Mutating a minibinder against peptidyl-prolyl cis-trans isomerase

The target was a peptidyl-prolyl cis-trans isomerase with the sequence: MDLPPNWVTRHSRTYNKEYYFNTVTKESRWDPPAADNERVRASHLLVKHKDSRRPSSWREENITRSKEEALEILEEYQRKIEDGKETLSALATNFSDCSSAKRGGDLGYFERGQMQKPFEEAAFALQVGELSKPVWTDSGVHLILRTA

The starting binder, and first parent, was: MTNEELFEKILELIKEFEVADDERADELFDEIVELHEEFFSQNGLNAEEEGIRFISMSDTMPPKNALSQLQFGHIFMEVYIEKNQ

All structures and effects on binding described here were computed, not measured.

1. Ile14→Val and Thr60→Tyr together reduced predicted binding. Binder residue 14 only grazed target Tyr15 in either form. In the binder's loop, Tyr60 kept threonine's backbone hydrogen bond to target Gln116 and its packing against Leu107 and Met115, while also reaching the target's His44 and Cys98. The added contacts did not explain the decline, although the ring may have been too bulky for the site. The parent was retained.

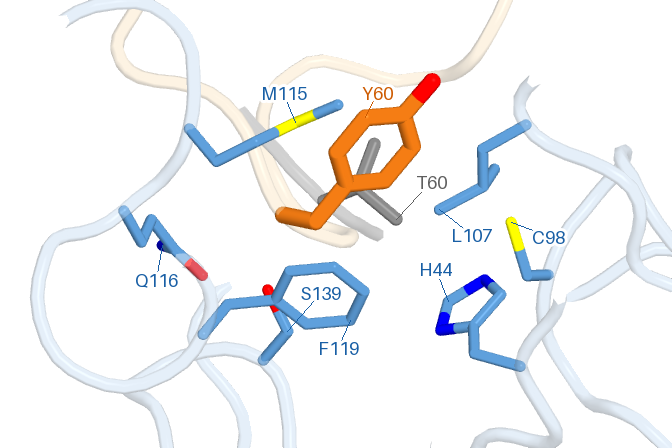
Thr60→Tyr, with the old side chain in gray, the new one in orange, and target residues including His44, Cys98, Leu107 and Met115 in blue. Here and below, any dashes link polar atoms that lie close in one sampled model; some don't hold up in repeat predictions, and the text doesn't count them.

2. The predicted effect of Asp26→Val with Phe72→Pro was strongly negative. In the parent, Asp26 of helix 2 lay against target Arg54, and Phe72 of helix 3 nestled among target Tyr19, Ser28, Arg29 and Trp30. The variant could not be placed reliably on the target and was discarded. Proline removed an aromatic ring and may also have distorted the helix, but its effect could not be separated from that of Val26.

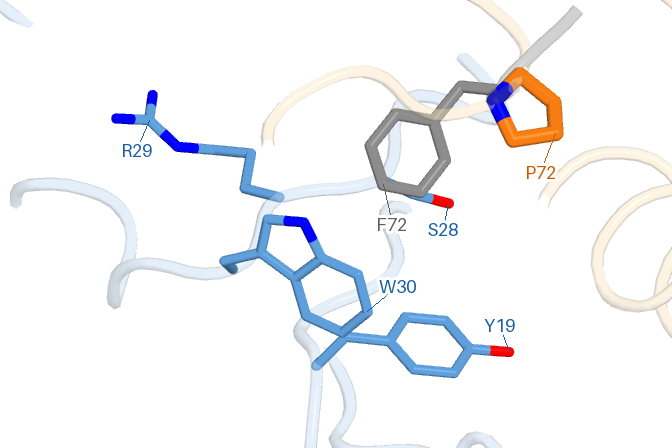
Phe72→Pro beside target Tyr19, Ser28, Arg29 and Trp30.

3. With Thr60→Gly and Asn65→Met, predicted binding was essentially unchanged. Gly60 gave up threonine's contacts with target Leu107, Met115 and Gln116, and its backbone bonded to target Ser139 instead. In helix 3, Met65 traded hydrogen bonds to the backbone of target Gly113 and Gln114 for packing against Gln114. Gains elsewhere, including a salt bridge from binder Glu37 to target Lys102, may have offset the losses. Neither mutation was kept.

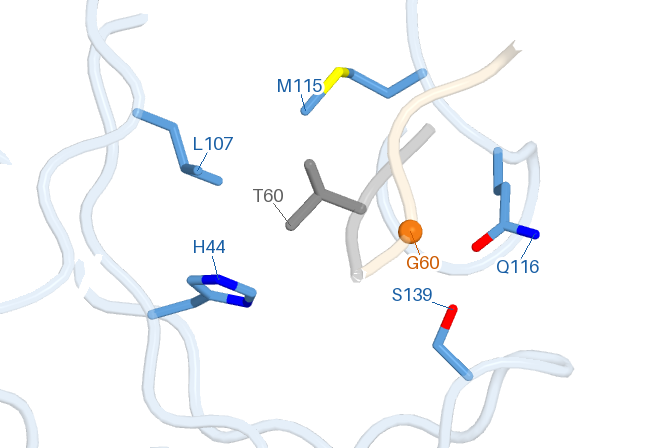
Thr60→Gly with target His44, Leu107, Met115, Gln116 and Ser139.

4. Glu50→Gln and Glu82→Asp were expected neither to help nor to hurt as a pair. Neutralizing loop residue 50 removed its salt bridge to target Lys26, whereas the shorter Asp82 in helix 3 still paired with target Arg13. The charge at position 50 therefore seemed dispensable, at least when a polar side chain of similar shape remained. The parent stayed in place.

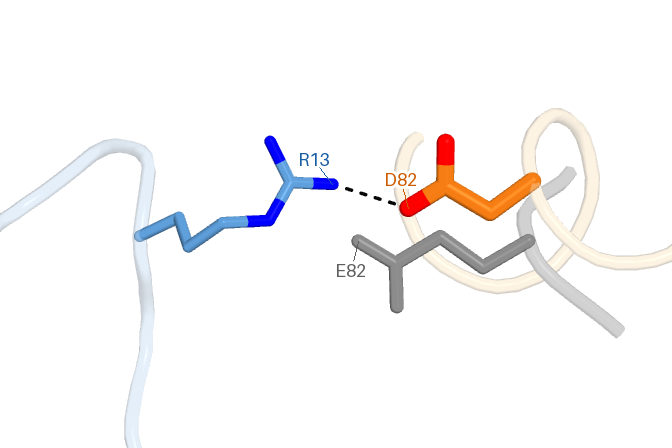
Glu82→Asp next to target Arg13.

5. Combining Thr60→Ala with Gln71→Glu made little difference to predicted binding. Ala60 preserved the backbone hydrogen bond to target Gln116 but no longer packed against Leu107 or Met115, suggesting that this packing contributed little. In helix 3, Glu71 behaved like glutamine, resting against target Tyr15 and Trp30 and hydrogen bonding to the latter. The variant was not adopted.

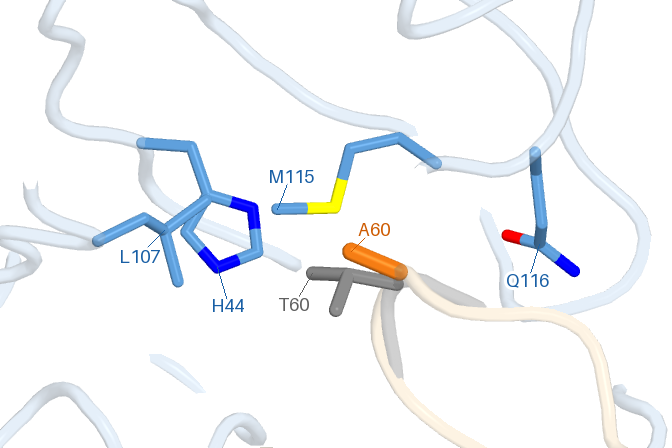
Thr60→Ala among target His44, Leu107, Met115 and Gln116.

6. The variant carrying Asp59→Asn and Glu78→Pro was expected to have lower affinity. In the loop, Asn59 made only a hydrogen bond to target Lys48 where aspartate had made a salt bridge, and it lost the bond to the backbone of target Ser99. In helix 3, Pro78 abandoned glutamate's hydrogen bonds to target Ser12, Arg13 and Thr14. Either missing carboxylate, or a proline within the helix, could have been responsible. Both mutations were dropped.

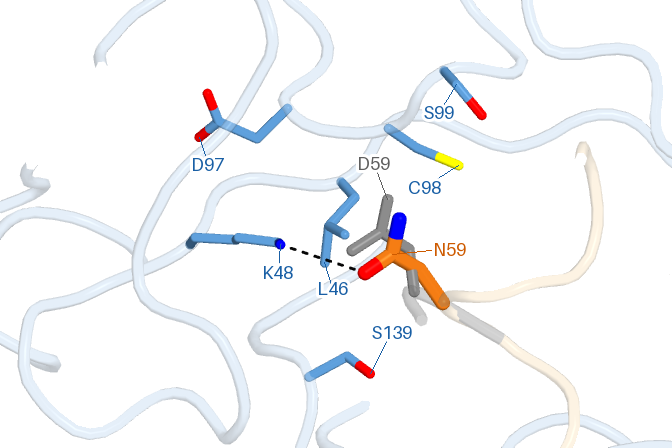
Asp59→Asn with target residues including Leu46, Lys48, Cys98 and Ser99.

7. Glu48→Asp with Ser68→Tyr had a roughly neutral predicted effect. Loop residue 48, previously without a persistent contact, now brushed target Arg103. In helix 3, Tyr68 packed against target Trp30, which serine had scarcely reached. Covering more of this tryptophan brought no evident net benefit, and the parent was retained.

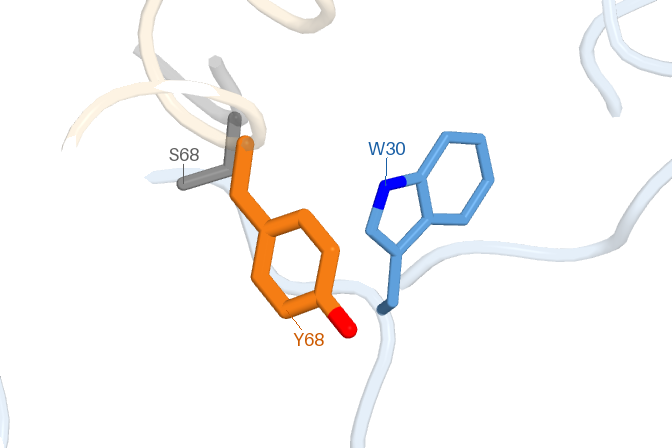
Ser68→Tyr beside target Trp30.

8. Ile14→Arg and Phe72→Ser sharply reduced predicted binding. Arg14 gained packing and a hydrogen bond with target Tyr15. Ser72 touched target Ser28 and bonded to its backbone, but lost phenylalanine's packing against target Tyr19, Arg29 and Trp30. The new polar contacts probably could not replace a large ring buried against an aromatic surface, though a cost from Arg14 was also possible. The variant was rejected.

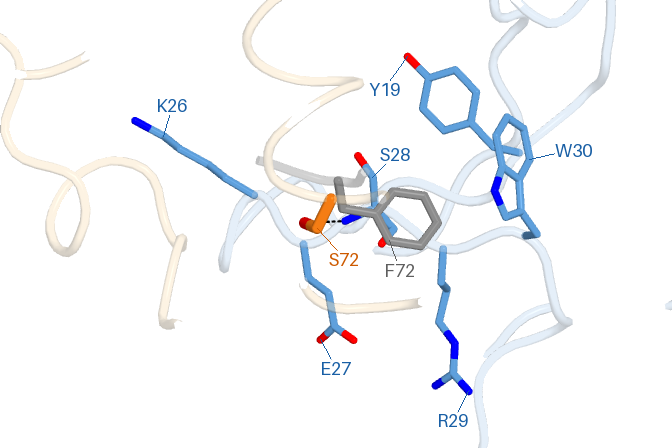
Phe72→Ser with target residues including Tyr19, Ser28, Arg29 and Trp30.

9. Ser58→Asp and Gln71→Glu improved predicted binding. Loop residue Ser58 had offered only a backbone hydrogen bond to target Arg53. Asp58 formed salt bridges with target Lys48 and Arg53, and its backbone bonded to target Ser139. Binder Asp59 switched from target Lys48 to His44, and binder Glu37 paired with target Lys102. Because Glu71 kept the same contacts and had appeared neutral in variant 5, the likely source of the gain was the new carboxylate beside a basic patch. This variant became the parent.

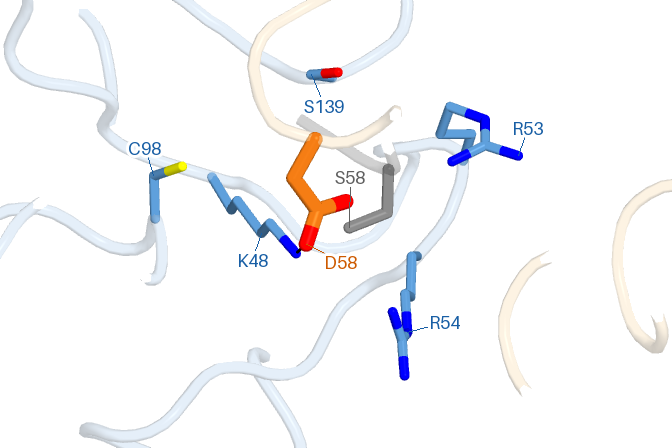
Ser58→Asp with target Lys48, Arg53, Arg54, Cys98 and Ser139.

10. Asp30→Ile with Glu50→Tyr was expected to hurt considerably. In helix 2, Ile30 merely lay against target Arg54, with which aspartate had formed a salt bridge. Tyr50 lost the bridge to target Lys26 and hardly met that residue. Since variant 4 had tolerated a neutral residue 50, the lost charge at position 30 or the bulk of tyrosine seemed the likelier cause. Neither mutation was carried forward.

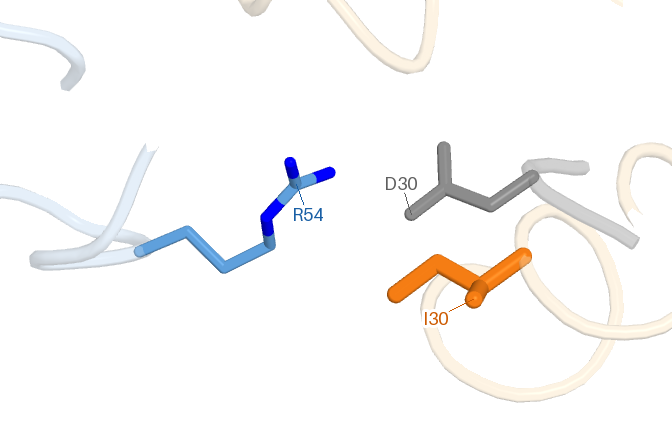
Asp30→Ile next to target Arg54.

11. For Ile55→Trp with Asn65→His, the predicted effect was negative. In the loop, Trp55 extended isoleucine's contact with target Met115 to Leu107, Phe110 and Gln114, and bonded to the Leu107 backbone. His65 preserved the bonds to target Gly113 and Gln114. However, binder Met57, Asp59 and Thr60 lost interactions with target Ser139, Leu107 and Gln116, respectively, so the large indole may have displaced the neighboring loop. The parent was kept.

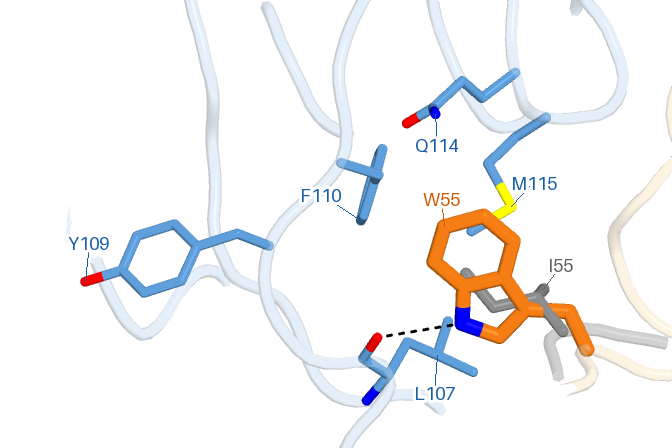
Ile55→Trp among target Leu107, Tyr109, Phe110, Gln114 and Met115.

12. After Asp30→Glu and Glu37→Asp, predicted binding was greatly reduced. Both helix 2 residues kept their charge, yet Glu30 lost the salt bridge to target Arg54 and Asp37 the one to target Lys102. Binder Asp58 also lost its bridge to target Lys48, although binder Asp26 gained one to Arg54. Side-chain length, which sets where a carboxylate can lie, apparently mattered at one or both positions. The variant was discarded.

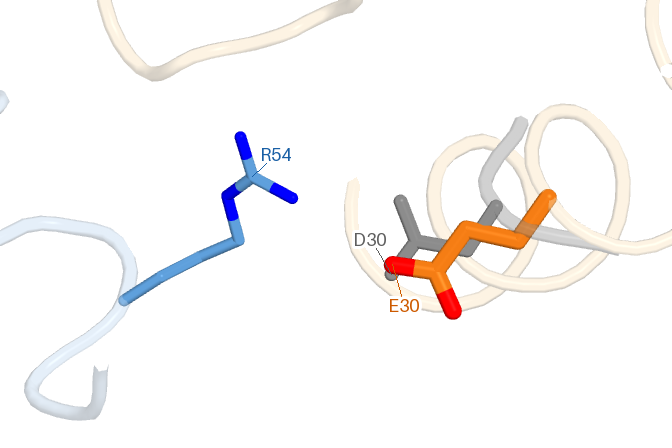
Asp30→Glu beside target Arg54.

13. Asn65→Ser and Glu71→Asp left predicted binding about where it was. Ser65 still bonded to the backbone of target Gln114, though no longer to Gly113. Asp71 remained against target Tyr15 and Trp30, with its hydrogen bond moving from the tryptophan to the tyrosine. Both sites seemed able to accommodate a shorter polar residue, but the parent was not replaced.

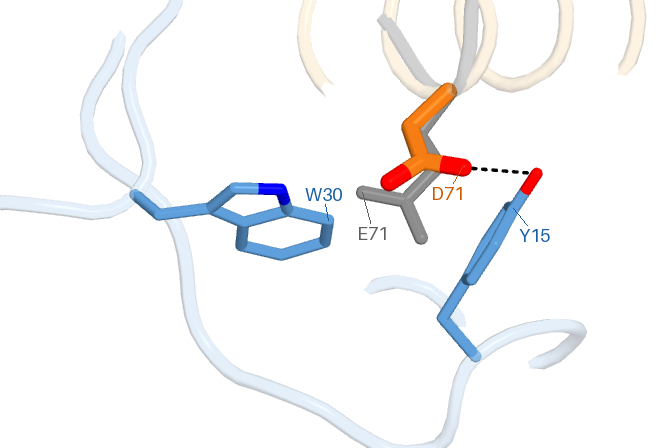
Glu71→Asp with target Tyr15 and Trp30.

14. Phe54→Tyr with Pro62→Thr was expected to enhance affinity. Loop residue 54 only skimmed target Arg103 before and after. Further along the loop, Pro62 had rested against target Gln114 and Met115; Thr62 kept the Met115 contact and bonded to the Gln114 backbone through both its main chain and its side chain. Proline has neither a backbone NH nor a hydroxyl, so these donors plausibly explained the gain, although Thr62 was not tested alone. Both mutations passed into the new parent.

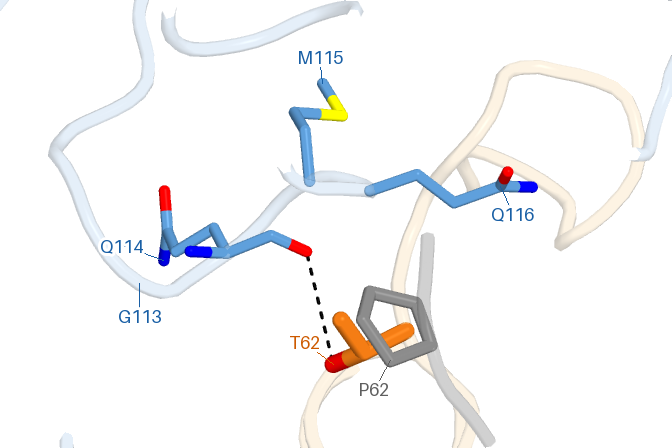
Pro62→Thr alongside target Gly113, Gln114, Met115 and Gln116.

15. Asp26→Glu and Phe72→Leu had a strongly negative predicted effect. Glu26 kept the parent's salt bridge to target Arg53 and added one to Arg54, but binder Asp58 lost its own bridge to target Arg53. Leu72 still met target Ser28, Arg29 and Trp30 but fell short of Tyr19. Poorer filling of the aromatic site, competition for the arginine, or both could have caused the decline. The parent was retained.

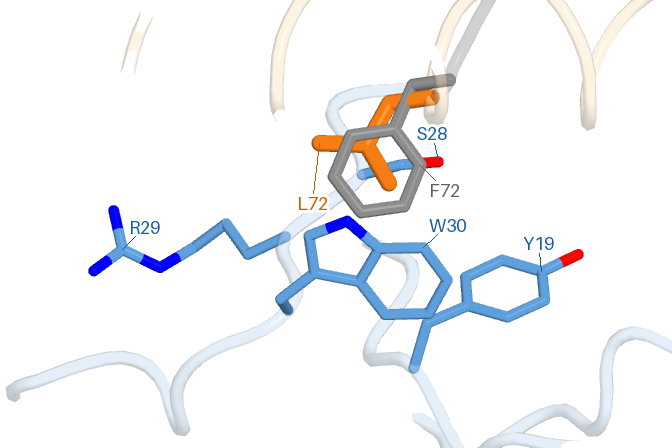
Phe72→Leu among target Tyr19, Ser28, Arg29 and Trp30.

16. With Gly51→Ser and Asn65→Leu, expected affinity fell steeply. Loop residue 51, formerly at the edge of contact, now bonded to the backbone of target Thr25 and pressed against Lys26, while binder Glu49 lost its backbone bond to that lysine. Leu65 stayed against target Gln114 but lost the bond to Gly113. As earlier parents had tolerated methionine and serine at position 65, the loop may have needed glycine's conformational freedom, though leucine could also have contributed. Neither mutation was kept.

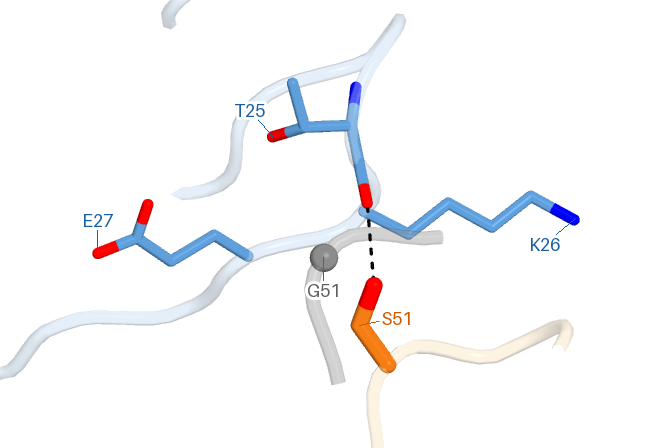
Gly51→Ser beside target Thr25, Lys26 and Glu27.

17. Asp26→Gly together with Glu50→Leu was expected to reduce affinity substantially. Gly26 exchanged a salt bridge to target Arg53 and packing against Arg54 for a backbone hydrogen bond to Arg54. Leu50 could not pair with target Lys26, and binder Glu49 again lost its bond to that lysine. Removing acids from these basic sites was a plausible cause, and glycine may also have loosened helix 2. The variant was set aside.

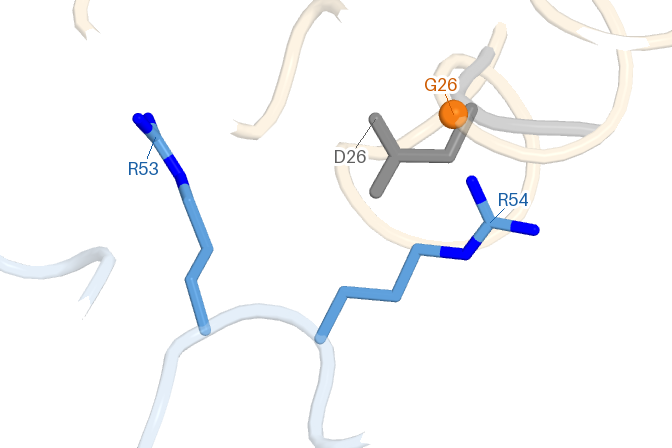
Asp26→Gly with target Arg53 and Arg54.

18. For Asp26→Glu with Ser68→Met, predicted binding was much reduced. Glu26 held the salt bridge to target Arg53 but no longer lay against Arg54, Met68 gained packing against target Trp30, and binder Asn65 lost its bond to target Gly113. These modest changes did not readily explain so large a drop. Glu26 was shared with variant 15, which suggested, without proving, that the longer acid was unfavorable. The parent stood.

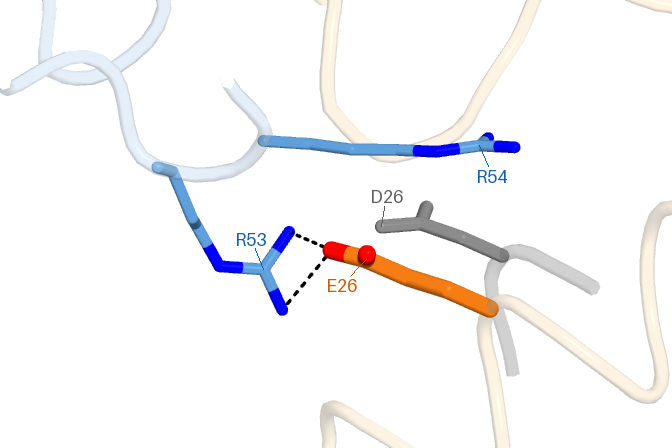
Asp26→Glu with target Arg53 and Arg54.

The best design overall was variant 14, which carried Phe54→Tyr, Ser58→Asp, Pro62→Thr and Gln71→Glu. Its interface was modelled with confidence, and its predicted binding was far better than that of the starting binder.

Its sequence was: MTNEELFEKILELIKEFEVADDERADELFDEIVELHEEFFSQNGLNAEEEGIRYISMDDTMTPKNALSQLEFGHIFMEVYIEKNQ

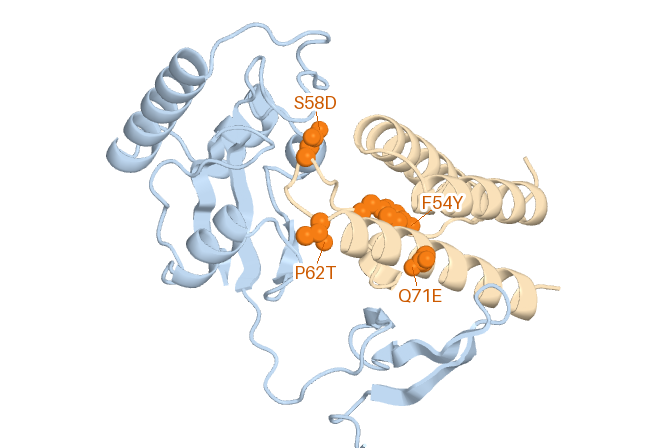
The whole final complex, with the target in pale blue, the binder in pale orange, and side chains that differ from the start as orange spheres.

Against this target, the predictions favored well-placed acids facing the basic patch of Lys48, Arg53 and Arg54, supplied by aspartates at binder positions 26, 30 and 58. Beside them, binder Asp59 hydrogen bonded to target His44, Ser99 and Ser100. They also favored a loop able to pair with the backbone of target Gln114 and Gln116, with a hydrogen bond donor such as threonine at position 62 and a small residue at 60. On the target's aromatic surface of Tyr15, Tyr19 and Trp30, the preferred designs kept binder Phe72, accompanied by Ile75, which was never varied, and by Glu78, which bonded to target residues Ser12 to Thr14. Binder positions 65, 71 and 82 tolerated some substitution.

The changes to avoid, as far as paired mutations could show, were replacing Phe72, lengthening or neutralizing Asp26 or Asp30, putting proline into helix 3, giving Gly51 a side chain, and placing hydrophobic residues at position 50. Large rings at positions 55, 60 and 68 added contacts without improving predicted binding. Overall, the predictions favored matched charges and backbone hydrogen bonds over added bulk.